# Side-chain swaps in an antibody Fv modeled against a helix-turn-helix protein

The target was a helix-turn-helix domain-containing protein from Enterobacteriaceae.

Target sequence: MAASPDIIKNNLEAIWELPENERSQISVFKFILSRSSISRSSLNKVLKDLNDGGYINIHRGKLLNIKNLPLKY

Starting Fv, numbered sequentially along each chain: VH: EVQLVESGGGLVQPGRSLRLSCAASGFTFSKYSMHWVRQAPGKGLEWVSGISHDESEKGYADSVKGRFTISRDNAKNSLYLQMNSLRAEDTALYYCAKAYDPYSFFPGPLGVWGQGTMVTVSS VL: DIQMTQSPSSVSASVGDRVTITCRATQGIKYNLAWYQQKPGKAPKLLIYAADVLLSGVPSRFSGSGSGTDFTLTISSLQPEDFATYYCQQYFSDPLTFGGGTKVEIK

Backbone model:
């Protein structure tokens, strides 16, 4: 587990604050892997944990919903 | 509504110093990385320096390292560039620029730009 | 440092033409590539980020593509307001670097 939770959460918040027509162009995996040094396996685990916990909803690679992420900004 | 207003430019002799300021409004300043980009007359764009939203990361172009210092005051919504040991090749219009996305990693894309403040370094 | 080579340096074109501008990085930058438009006397304006994401309010005739080292900006049907200088910029690593610019002018 190499990546900071803040890095992933900051990228998710950044995507969510974008206009919907820009979000529809963005693959969450591609976007975060491009902008960080996190491994694909670590990213998958964190996104899965966030999805299972009900904090995000990703469908076909797109971020559909985000709730109150469990961290301080 | 987002506005960035640069100031502090002017005509100075080589070896002297200037301090540029950028006053920001219309957005939550403390969420965004901020950058200085310069453009010499008739030339292209050159990134000069950037600073993360929380000041944990700073970056400089090789041409300015050791001479320029970027800083920010999140309470005053202000970005600064201290420019020491100025040279003729530093002559340019200096833009303040805001990162497009909040809490972005430094570095990131530049979403909003000011109109620039002119710095002329001449004997 | 990552250098960005942009070509052509200028292009003369007519309204309605398809214009293609390329940008090459000296190292892989994944999708961390932005395109800017600058008109004379004005600050640059962000058009595209993440190589292919078009900002809201930017006309759909603009598109971006590429990843890694080779990137393209395309204007599918040039309009009078598109005569400007275009810059690519990598934001993969410090220091950020711009391409040299492509001036699109009326023929």
């Amino acid at each position: 587990m190499a990546a900071s939770p803040d890095i992933i959460k900051n990228n998710l918040e950044a995507i969510w604050e974008l206009p919907e027509n820009e979000r529809s162009q963005i693959s969450v995996f591609k976007f975060i892997l491009s902008r960080s040094s996190i491994s694909r396996s670590s990213l998958n685990k964190v996104l899965k944990d966030l999805n299972d916990g009900g904090y995000i909803n990703i469908h076909r690679g797109k971020l559909l919903n985000i709730k109150n992420l469990p961290l301080k900004y | 509504e987002v506005q960035l207003v640069e100031s502090g430019g002017g005509l100075v002799q080589p070896g002297r110093s200037l301090r540029l300021s950028c006053a920001a409004s219309g957005f939550t300043f403390s969420k965004y990385s901020m950058h200085w980009v310069r453009q010499a007359p008739g030339k292209g764009l050159e990134w000069v320096s950037g600073i993360s939203h929380d000041e944990s990361e700073k970056g400089y172009a090789d041409s300015v390292k050791g001479r320029f210092t970027i800083s920010r005051d999140n309470a005053k919504n202000s970005l600064y560039l201290q420019m020491n040991s100025l040279r003729a090749e530093d002559t340019a219009l200096y833009y303040c620029a805001k990162a497009y996305d909040p809490y972005s990693f430094f570095p990131g894309p530049l979403g909003v730009w000011g109109q620039g403040t002119m710095v002329t370094v001449s004997s | 440092d990552i250098q960005m080579t942009q070509s052509p340096s200028s292009v003369s074109a007519s309204v309605g033409d398809r214009v293609t501008i390329t940008c090459r990085a000296t190292q892989g930058i994944k999708y961390n590539l932005a395109w800017y438009q600058q008109k004379p006397g004005k600050a640059p304006k962000l058009l595209i980020y993440a190589a292919d994401v078009l900002l809201s309010g930017v006309p759909s005739r603009f598109s971006g593509s590429g990843s890694g080292t080779d990137f393209t900006l395309t204007i599918s049907s040039l309009q009078p307001e598109d005569f400007a200088t275009y810059y690519c910029q990598q934001y993969f690593s410090d220091p950020l670097t711009f391409g040299g610019g492509t001036k699109v002018e009326i023929k």

All structures were computed models, and all binding outcomes were predictions drawn from them rather than measurements.

## Contacts around target Ser34 and Glu22

Round 1 put aspartate in place of light-chain Tyr31, which probably left the binder holding the target less tightly. The tyrosine, in CDR-L1, had rested against target Lys30 and Ser34, with a backbone hydrogen bond to Ser34. Aspartate hydrogen-bonded to Ser34 and formed a salt bridge with target Arg35, but the packing disappeared, as did a hydrogen bond from light-chain Asn32 to Ser34. The new charge pair apparently could not make up for these losses.

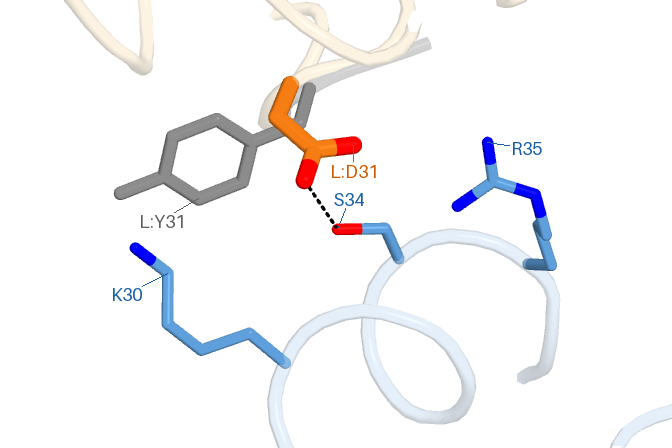
Aspartate in place of light-chain Tyr31 near target Lys30, Ser34 and Arg35, with the old side chain gray, the new one orange and target residues blue. Throughout, dashed lines are the polar contacts of just the one model drawn; the text follows the consensus of the predictions, so the two can differ.

Round 2 placed phenylalanine at heavy-chain Tyr100, and predicted recognition of the target deteriorated sharply. This CDR-H3 tyrosine had packed against target Leu18 and Glu22 and hydrogen-bonded to Glu22. The variant could not be positioned reliably. Since phenylalanine lacks only the hydroxyl, a polar partner for the glutamate was probably important.

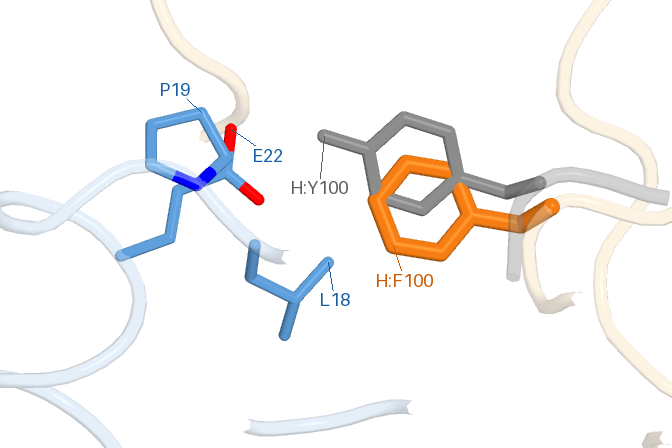
Phenylalanine in place of heavy-chain Tyr100, laid onto the incumbent's pose near target Leu18, Pro19 and Glu22.

Round 3 introduced arginine in place of heavy-chain Tyr32, proline in place of light-chain Asn32 and tyrosine in place of light-chain Phe92. The computed verdict for binding was impairment. Heavy-chain position 32 lost its marginal contact with target Glu17, while light-chain position 92 still only grazed target Ser34. Asn32 had hydrogen-bonded to the backbone and side chain of Ser34, whereas proline, which cannot donate such bonds, merely lay against it. Light-chain Tyr31 also lost its backbone bond to Ser34. Disruption around this serine was a plausible cause, though no swap was tested alone.

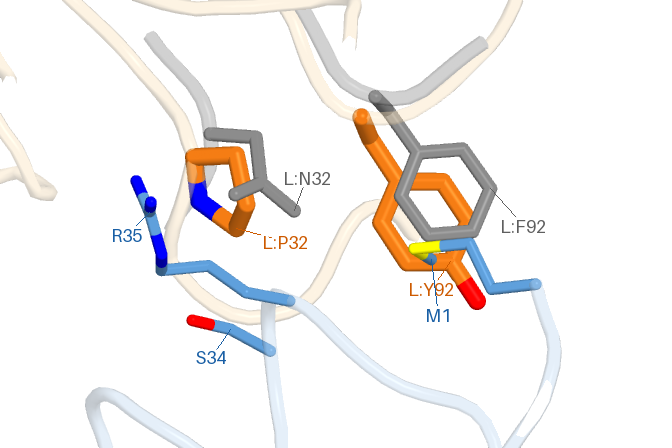
Proline in place of light-chain Asn32 and tyrosine in place of light-chain Phe92, with target Met1, Ser34 and Arg35.

In round 4, leucine in place of light-chain Tyr31 seemed to hurt predicted binding badly. No dependable model of the complex emerged. Leucine is hydrophobic but shorter and branched, and may have been unable to reproduce the flat surface that tyrosine presented to target Lys30 and Ser34.

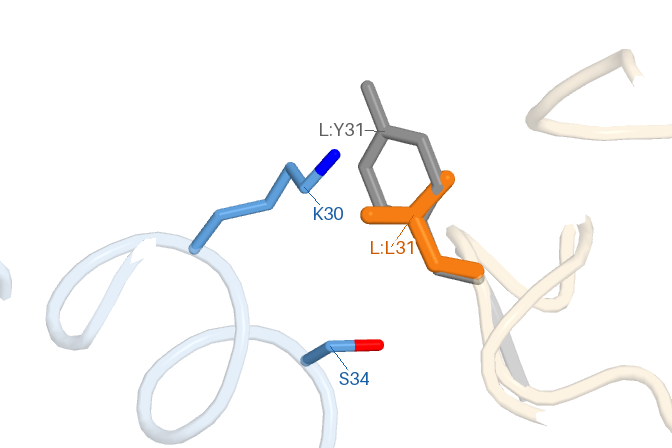
Leucine in place of light-chain Tyr31, laid onto the incumbent's pose near target Lys30 and Ser34.

## The light-chain loops and their CDR-H3 neighbors

Round 5 put threonine in place of light-chain Asp94. Predicted affinity improved, and the variant became the incumbent. Neither residue at this CDR-L3 position made steady contact with the target. Elsewhere, heavy-chain Phe105 gained packing against target Asn10 and Ala14, and light-chain Ser56 lost contact with target Pro19. The effect was presumably indirect, and the contacts did not reveal how it arose.

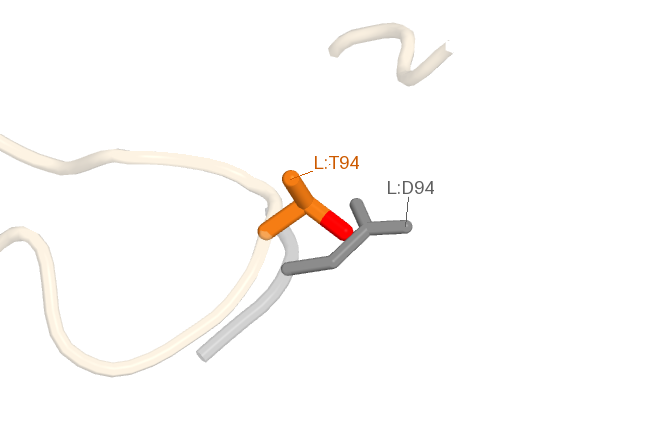
Threonine in place of light-chain Asp94, with no target residue close enough to be drawn.

Round 6 made three light-chain swaps: alanine in place of Tyr31, phenylalanine in place of Tyr49 and tyrosine in place of Leu54. Under these, modeled binding was far worse. Alanine scarcely reached target Lys30 and Ser34. Framework position 49 gave up its hydrogen bond and packing with target Glu22 and lay against target Ile26 instead. Tyr54 kept the backbone bond to target Gln25 and added packing there.

Light-chain Asn32 also traded a hydrogen bond to Ser34 for packing, and heavy-chain Phe105 lost contact with target Ala14 and Arg35. Removing the ring at position 31 and the hydroxyl at position 49 were both plausible causes, but their effects could not be separated.

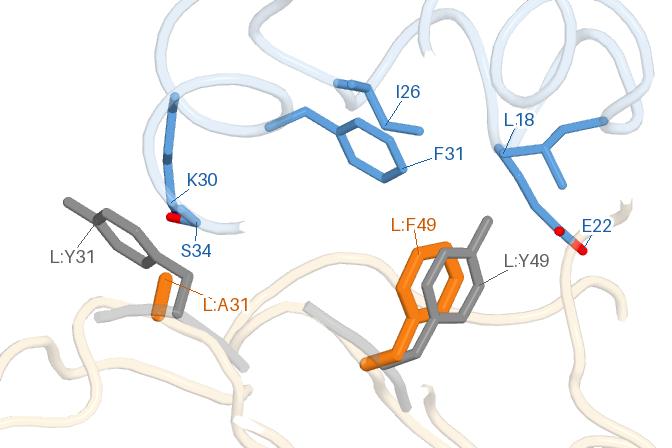
Phenylalanine in place of light-chain Tyr49 and alanine in place of light-chain Tyr31, near target Glu22, Ile26, Lys30 and Ser34.

Round 7 combined glycine in place of heavy-chain Tyr103, glutamine in place of heavy-chain Pro107 and isoleucine in place of light-chain Val53. The binder probably held the target much less tightly, and its placement became uncertain. In the incumbent, Tyr103 had packed against target Glu13 and Glu17 and hydrogen-bonded to Glu17, Pro107 had made a backbone bond to target Arg35, and Val53 had nestled against target Glu22, Gln25 and Ile26. Adding a glycine and removing a proline might have loosened CDR-H3, while isoleucine might have crowded the valine's site.

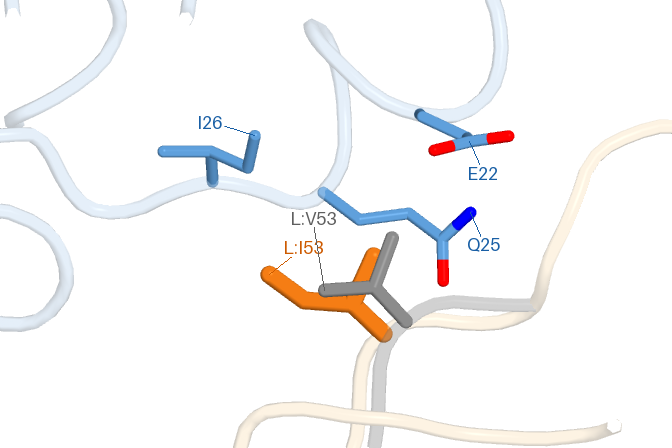
Isoleucine in place of light-chain Val53, near target Glu22, Gln25 and Ile26.

Round 8 put isoleucine in place of light-chain Tyr31, and recognition was predicted to deteriorate severely. As with leucine, no trustworthy arrangement was found. Together with the aspartate result, this suggested that the surface at target Lys30 and Ser34 preferred tyrosine's broad, polar-tipped ring to a smaller side chain, whether charged or hydrophobic.

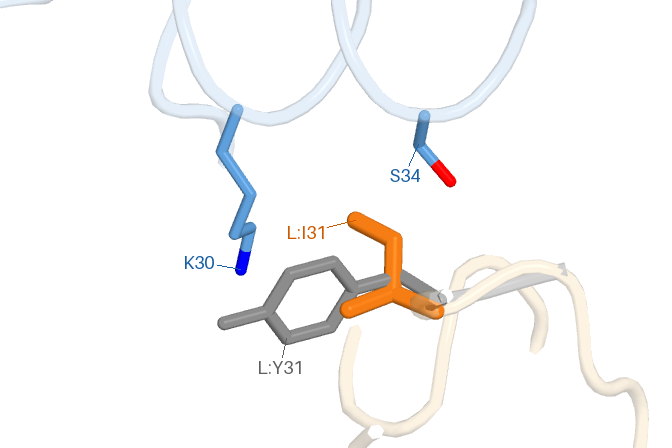
Isoleucine in place of light-chain Tyr31, laid onto the incumbent's pose near target Lys30 and Ser34.

## CDR-H3 and the target surface from Asn10 to Glu22

Round 9 introduced lysine in place of heavy-chain Tyr100, and the predicted verdict was impairment. Lysine formed a salt bridge with target Glu22 but lost the tyrosine's packing against target Leu18 and Glu22. A flexible, charged chain apparently met only the polar requirement of this site.

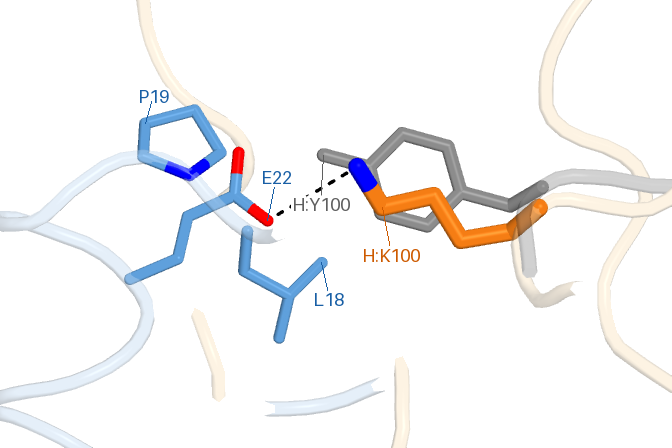
Lysine in place of heavy-chain Tyr100, near target Leu18, Pro19 and Glu22.

In round 10, histidine in place of heavy-chain Tyr100 seemed to help modeled binding, and it joined light-chain Thr94 in the incumbent. Histidine kept the packing against target Leu18 and the hydrogen bond to target Glu22, although it no longer packed against the glutamate. The series suggested a need for both a ring and a hydrogen-bond donor, since phenylalanine supplied only the former and lysine only the latter. The contacts did not explain why histidine surpassed tyrosine.

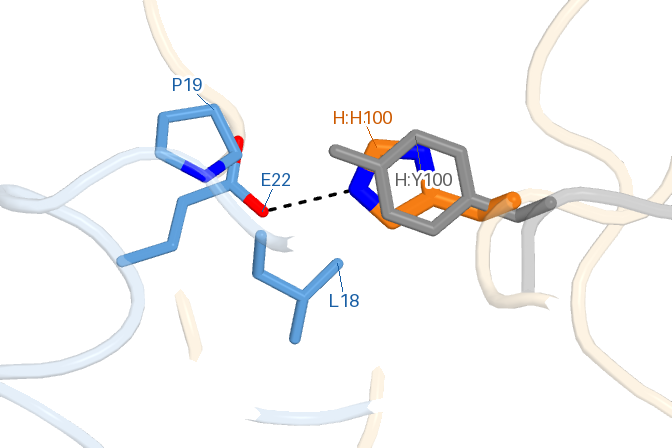
Histidine in place of heavy-chain Tyr100, near target Leu18, Pro19 and Glu22.

Round 11 made three heavy-chain swaps: lysine in place of Glu57, isoleucine in place of Pro102 and leucine in place of Gly108. Predicted affinity was roughly maintained, and none was carried forward from this round. Position 57 still had no steady target contact, isoleucine covered target Ala14 and Glu17 as proline had, and position 108 still only brushed target Arg35. Heavy-chain Lys31 lost a salt bridge with Glu17 at no evident net cost.

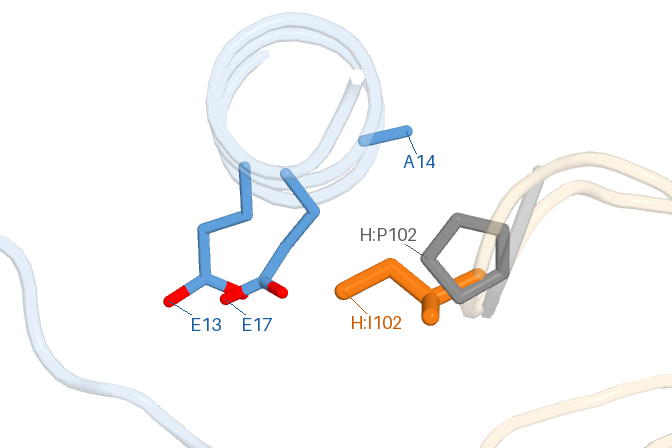
Isoleucine in place of heavy-chain Pro102, near target Glu13, Ala14 and Glu17.

Round 12 put tyrosine in place of heavy-chain Asp101, histidine in place of heavy-chain Ser104 and methionine in place of light-chain Tyr49. Under this combination, computed binding was much worse. Position 101 exchanged its salt bridge with target Arg35 for packing against target Phe31. Methionine still touched target Glu22 but lost the hydrogen bond to it and the contact with target Leu18.

His104 settled against target Asn10, which serine had only grazed, while heavy-chain Tyr103 lost contact with that residue. Arg35 gained hydrogen bonds from light-chain Asn32 and the backbone of heavy-chain Pro107. These gains apparently did not offset the polar contacts lost at positions 101 and 49, though neither loss was isolated.

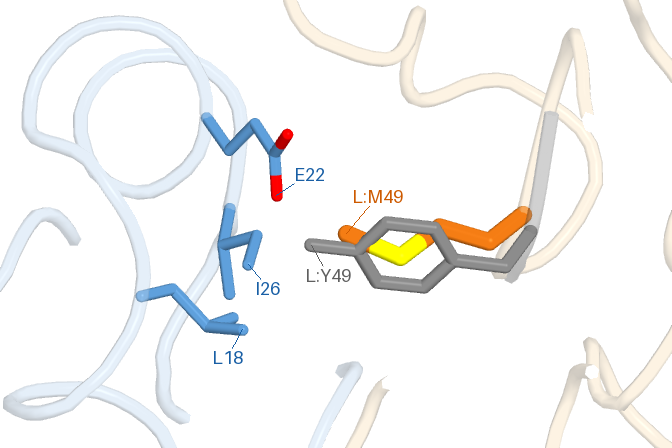
Methionine in place of light-chain Tyr49, near target Leu18, Glu22 and Ile26.

Round 13 combined serine in place of heavy-chain His100, glycine in place of heavy-chain Ser104 and aspartate in place of light-chain Tyr31. This probably left the binder far less tightly bound, and no reliable pose was obtained. Ser104 had only skimmed target Asn10, but the other swaps removed the rings facing target Leu18 and Glu22 and target Lys30 and Ser34. Asp31 had already been unfavorable alone, and the short serine at position 100 may have compounded the loss.

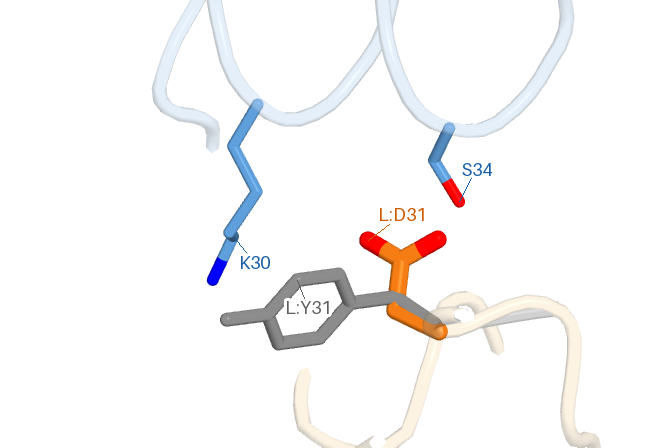
Aspartate in place of light-chain Tyr31, laid onto the incumbent's pose near target Lys30 and Ser34.

Round 14 placed lysine at heavy-chain Tyr103 and aspartate at both heavy-chain Gly108 and light-chain Val53. Predicted recognition deteriorated greatly, and the complex could not be modeled with confidence. Tyr103 had lain against target Asn10 and Glu13, and Gly108 at the edge of target Arg35. Aspartate at position 53 would have brought a negative charge toward target Glu22 and the hydrophobic Ile26, a plausible but unproven cause.

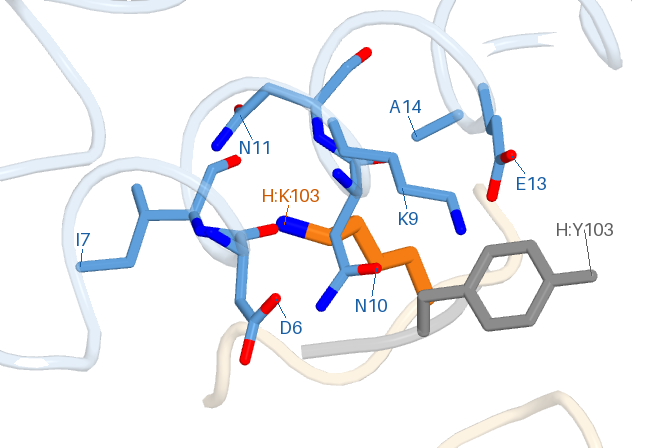
Lysine in place of heavy-chain Tyr103, laid onto the incumbent's pose near target Asn10, Asn11, Glu13 and Ala14.

Round 15 introduced isoleucine in place of heavy-chain Pro102, serine in place of heavy-chain Phe105 and glutamate in place of light-chain Asp52. The computed verdict was improvement, and all three entered the incumbent. Isoleucine retained proline's contacts with target Ala14 and Glu17 and extended to target Glu13. Serine gave up phenylalanine's packing against target Asn11, Ala14 and Arg35, only grazing the arginine. Glutamate preserved the salt bridge with target Lys30.

No single swap could be credited, particularly as Ile102 had appeared in round 11 without a net gain. The smaller residue at position 105 may have let CDR-H3 settle differently against the target.

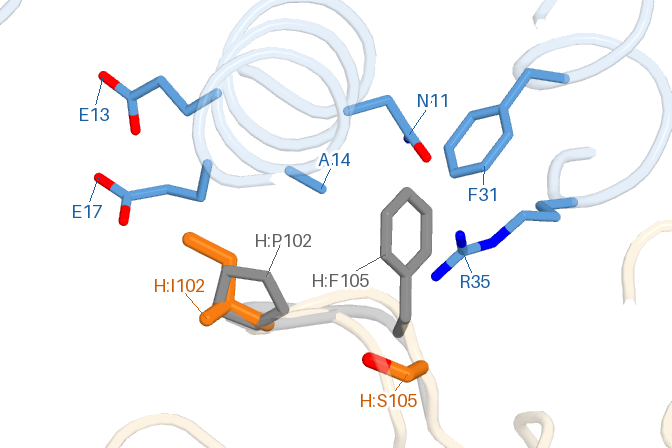
Isoleucine in place of heavy-chain Pro102 and serine in place of heavy-chain Phe105, near target Asn11, Glu13, Ala14, Glu17 and Arg35.

## CDR-H1, CDR-H2 and the CDR-L2 region

In round 16, arginine in place of heavy-chain Lys31 seemed to do little or nothing to predicted binding, and the incumbent stood. The CDR-H1 lysine had no steady target contact in this design, and arginine only brushed target Glu13 and Glu17. Such a peripheral approach was presumably too loose for the opposite charges to matter.

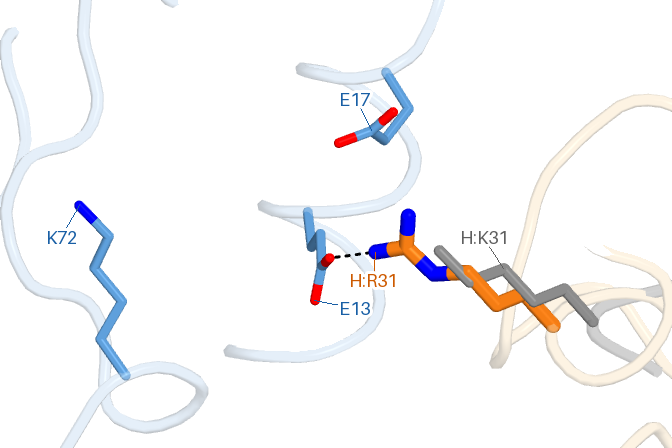
Arginine in place of heavy-chain Lys31, near target Glu13, Glu17 and Lys72.

Round 17 put lysine in place of heavy-chain Glu57. Predicted affinity was essentially maintained, and the swap was not kept. Neither residue at this CDR-H2 position engaged the target steadily, which probably explained why reversing the charge mattered so little.

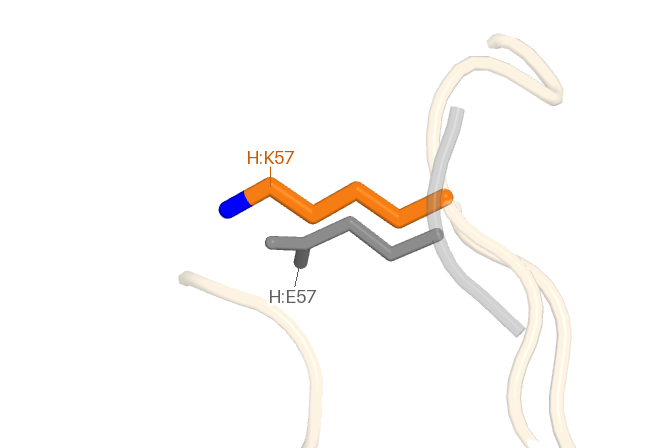
Lysine in place of heavy-chain Glu57, with no target residue close enough to be drawn.

Round 18 made three light-chain swaps: glutamate in place of Tyr49, serine in place of Glu52 and isoleucine in place of Leu54. Under these, modeled binding was far worse, with no credible placement on the target. Glutamate would have set a like charge beside target Glu22, formerly tyrosine's hydrogen-bond partner, and serine could not sustain the salt bridge with target Lys30. Leu54 had bonded to target Gln25 through its backbone, so its replacement was a less obvious cause.

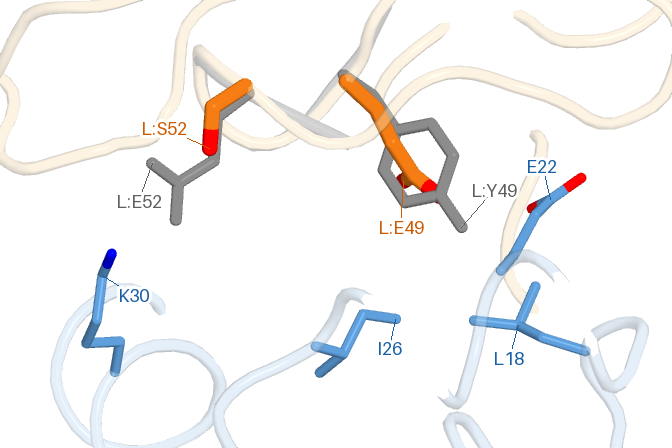
Glutamate in place of light-chain Tyr49 and serine in place of light-chain Glu52, laid onto the incumbent's pose near target Leu18, Glu22, Ile26 and Lys30.

## The resulting interface

The best design was the incumbent from round 15: VH: EVQLVESGGGLVQPGRSLRLSCAASGFTFSKYSMHWVRQAPGKGLEWVSGISHDESEKGYADSVKGRFTISRDNAKNSLYLQMNSLRAEDTALYYCAKAHDIYSSFPGPLGVWGQGTMVTVSS VL: DIQMTQSPSSVSASVGDRVTITCRATQGIKYNLAWYQQKPGKAPKLLIYAAEVLLSGVPSRFSGSGSGTDFTLTISSLQPEDFATYYCQQYFSTPLTFGGGTKVEIK

It carried heavy-chain His100, Ile102 and Ser105 and light-chain Glu52 and Thr94. It was predicted to bind far better than the starting Fv, with a confidently modeled interface. In that model, heavy-chain Ser104 hydrogen-bonded to target Asn11 and, through its backbone, to target Arg35, while heavy-chain Tyr103 rested against target Tyr73.

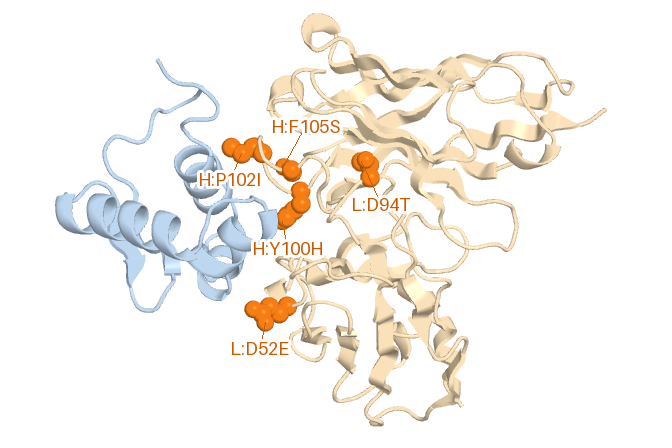
The whole final complex, with the target pale blue, the binder pale orange and side chains that differ from the start shown as orange spheres.

The predictions favored surrounding target Glu22 with hydrogen-bond donors. Heavy-chain position 100 did best with a polar ring that also covered target Leu18, histidine ahead of tyrosine, and light-chain Tyr49 and Ser56 supplied further bonds. At target Lys30 and Ser34, the models favored tyrosine at light-chain position 31, supported by hydrogen bonds from light-chain Lys30 and Asn32 to the target backbone.

The favored design also paired acidic side chains with the target's basic ones, heavy-chain Asp101 with Arg35 and light-chain Glu52 with Lys30. It placed compact hydrophobic residues at light-chain position 53, against target Glu22, Gln25 and Ile26, and at heavy-chain position 102, against target Glu13, Ala14 and Glu17. These preferences rested on contacts and combined swaps, as did the one for serine at heavy-chain position 105. Threonine at light-chain position 94 was favored on its own, despite making no steady contact.

The predictions argued against trading a packed ring for a salt bridge, putting a smaller side chain at light-chain position 31, or removing the donor at heavy-chain position 100. Less directly, they disfavored acidic residues beside target Glu22 and the loss of existing salt bridges to target Lys30 and Arg35.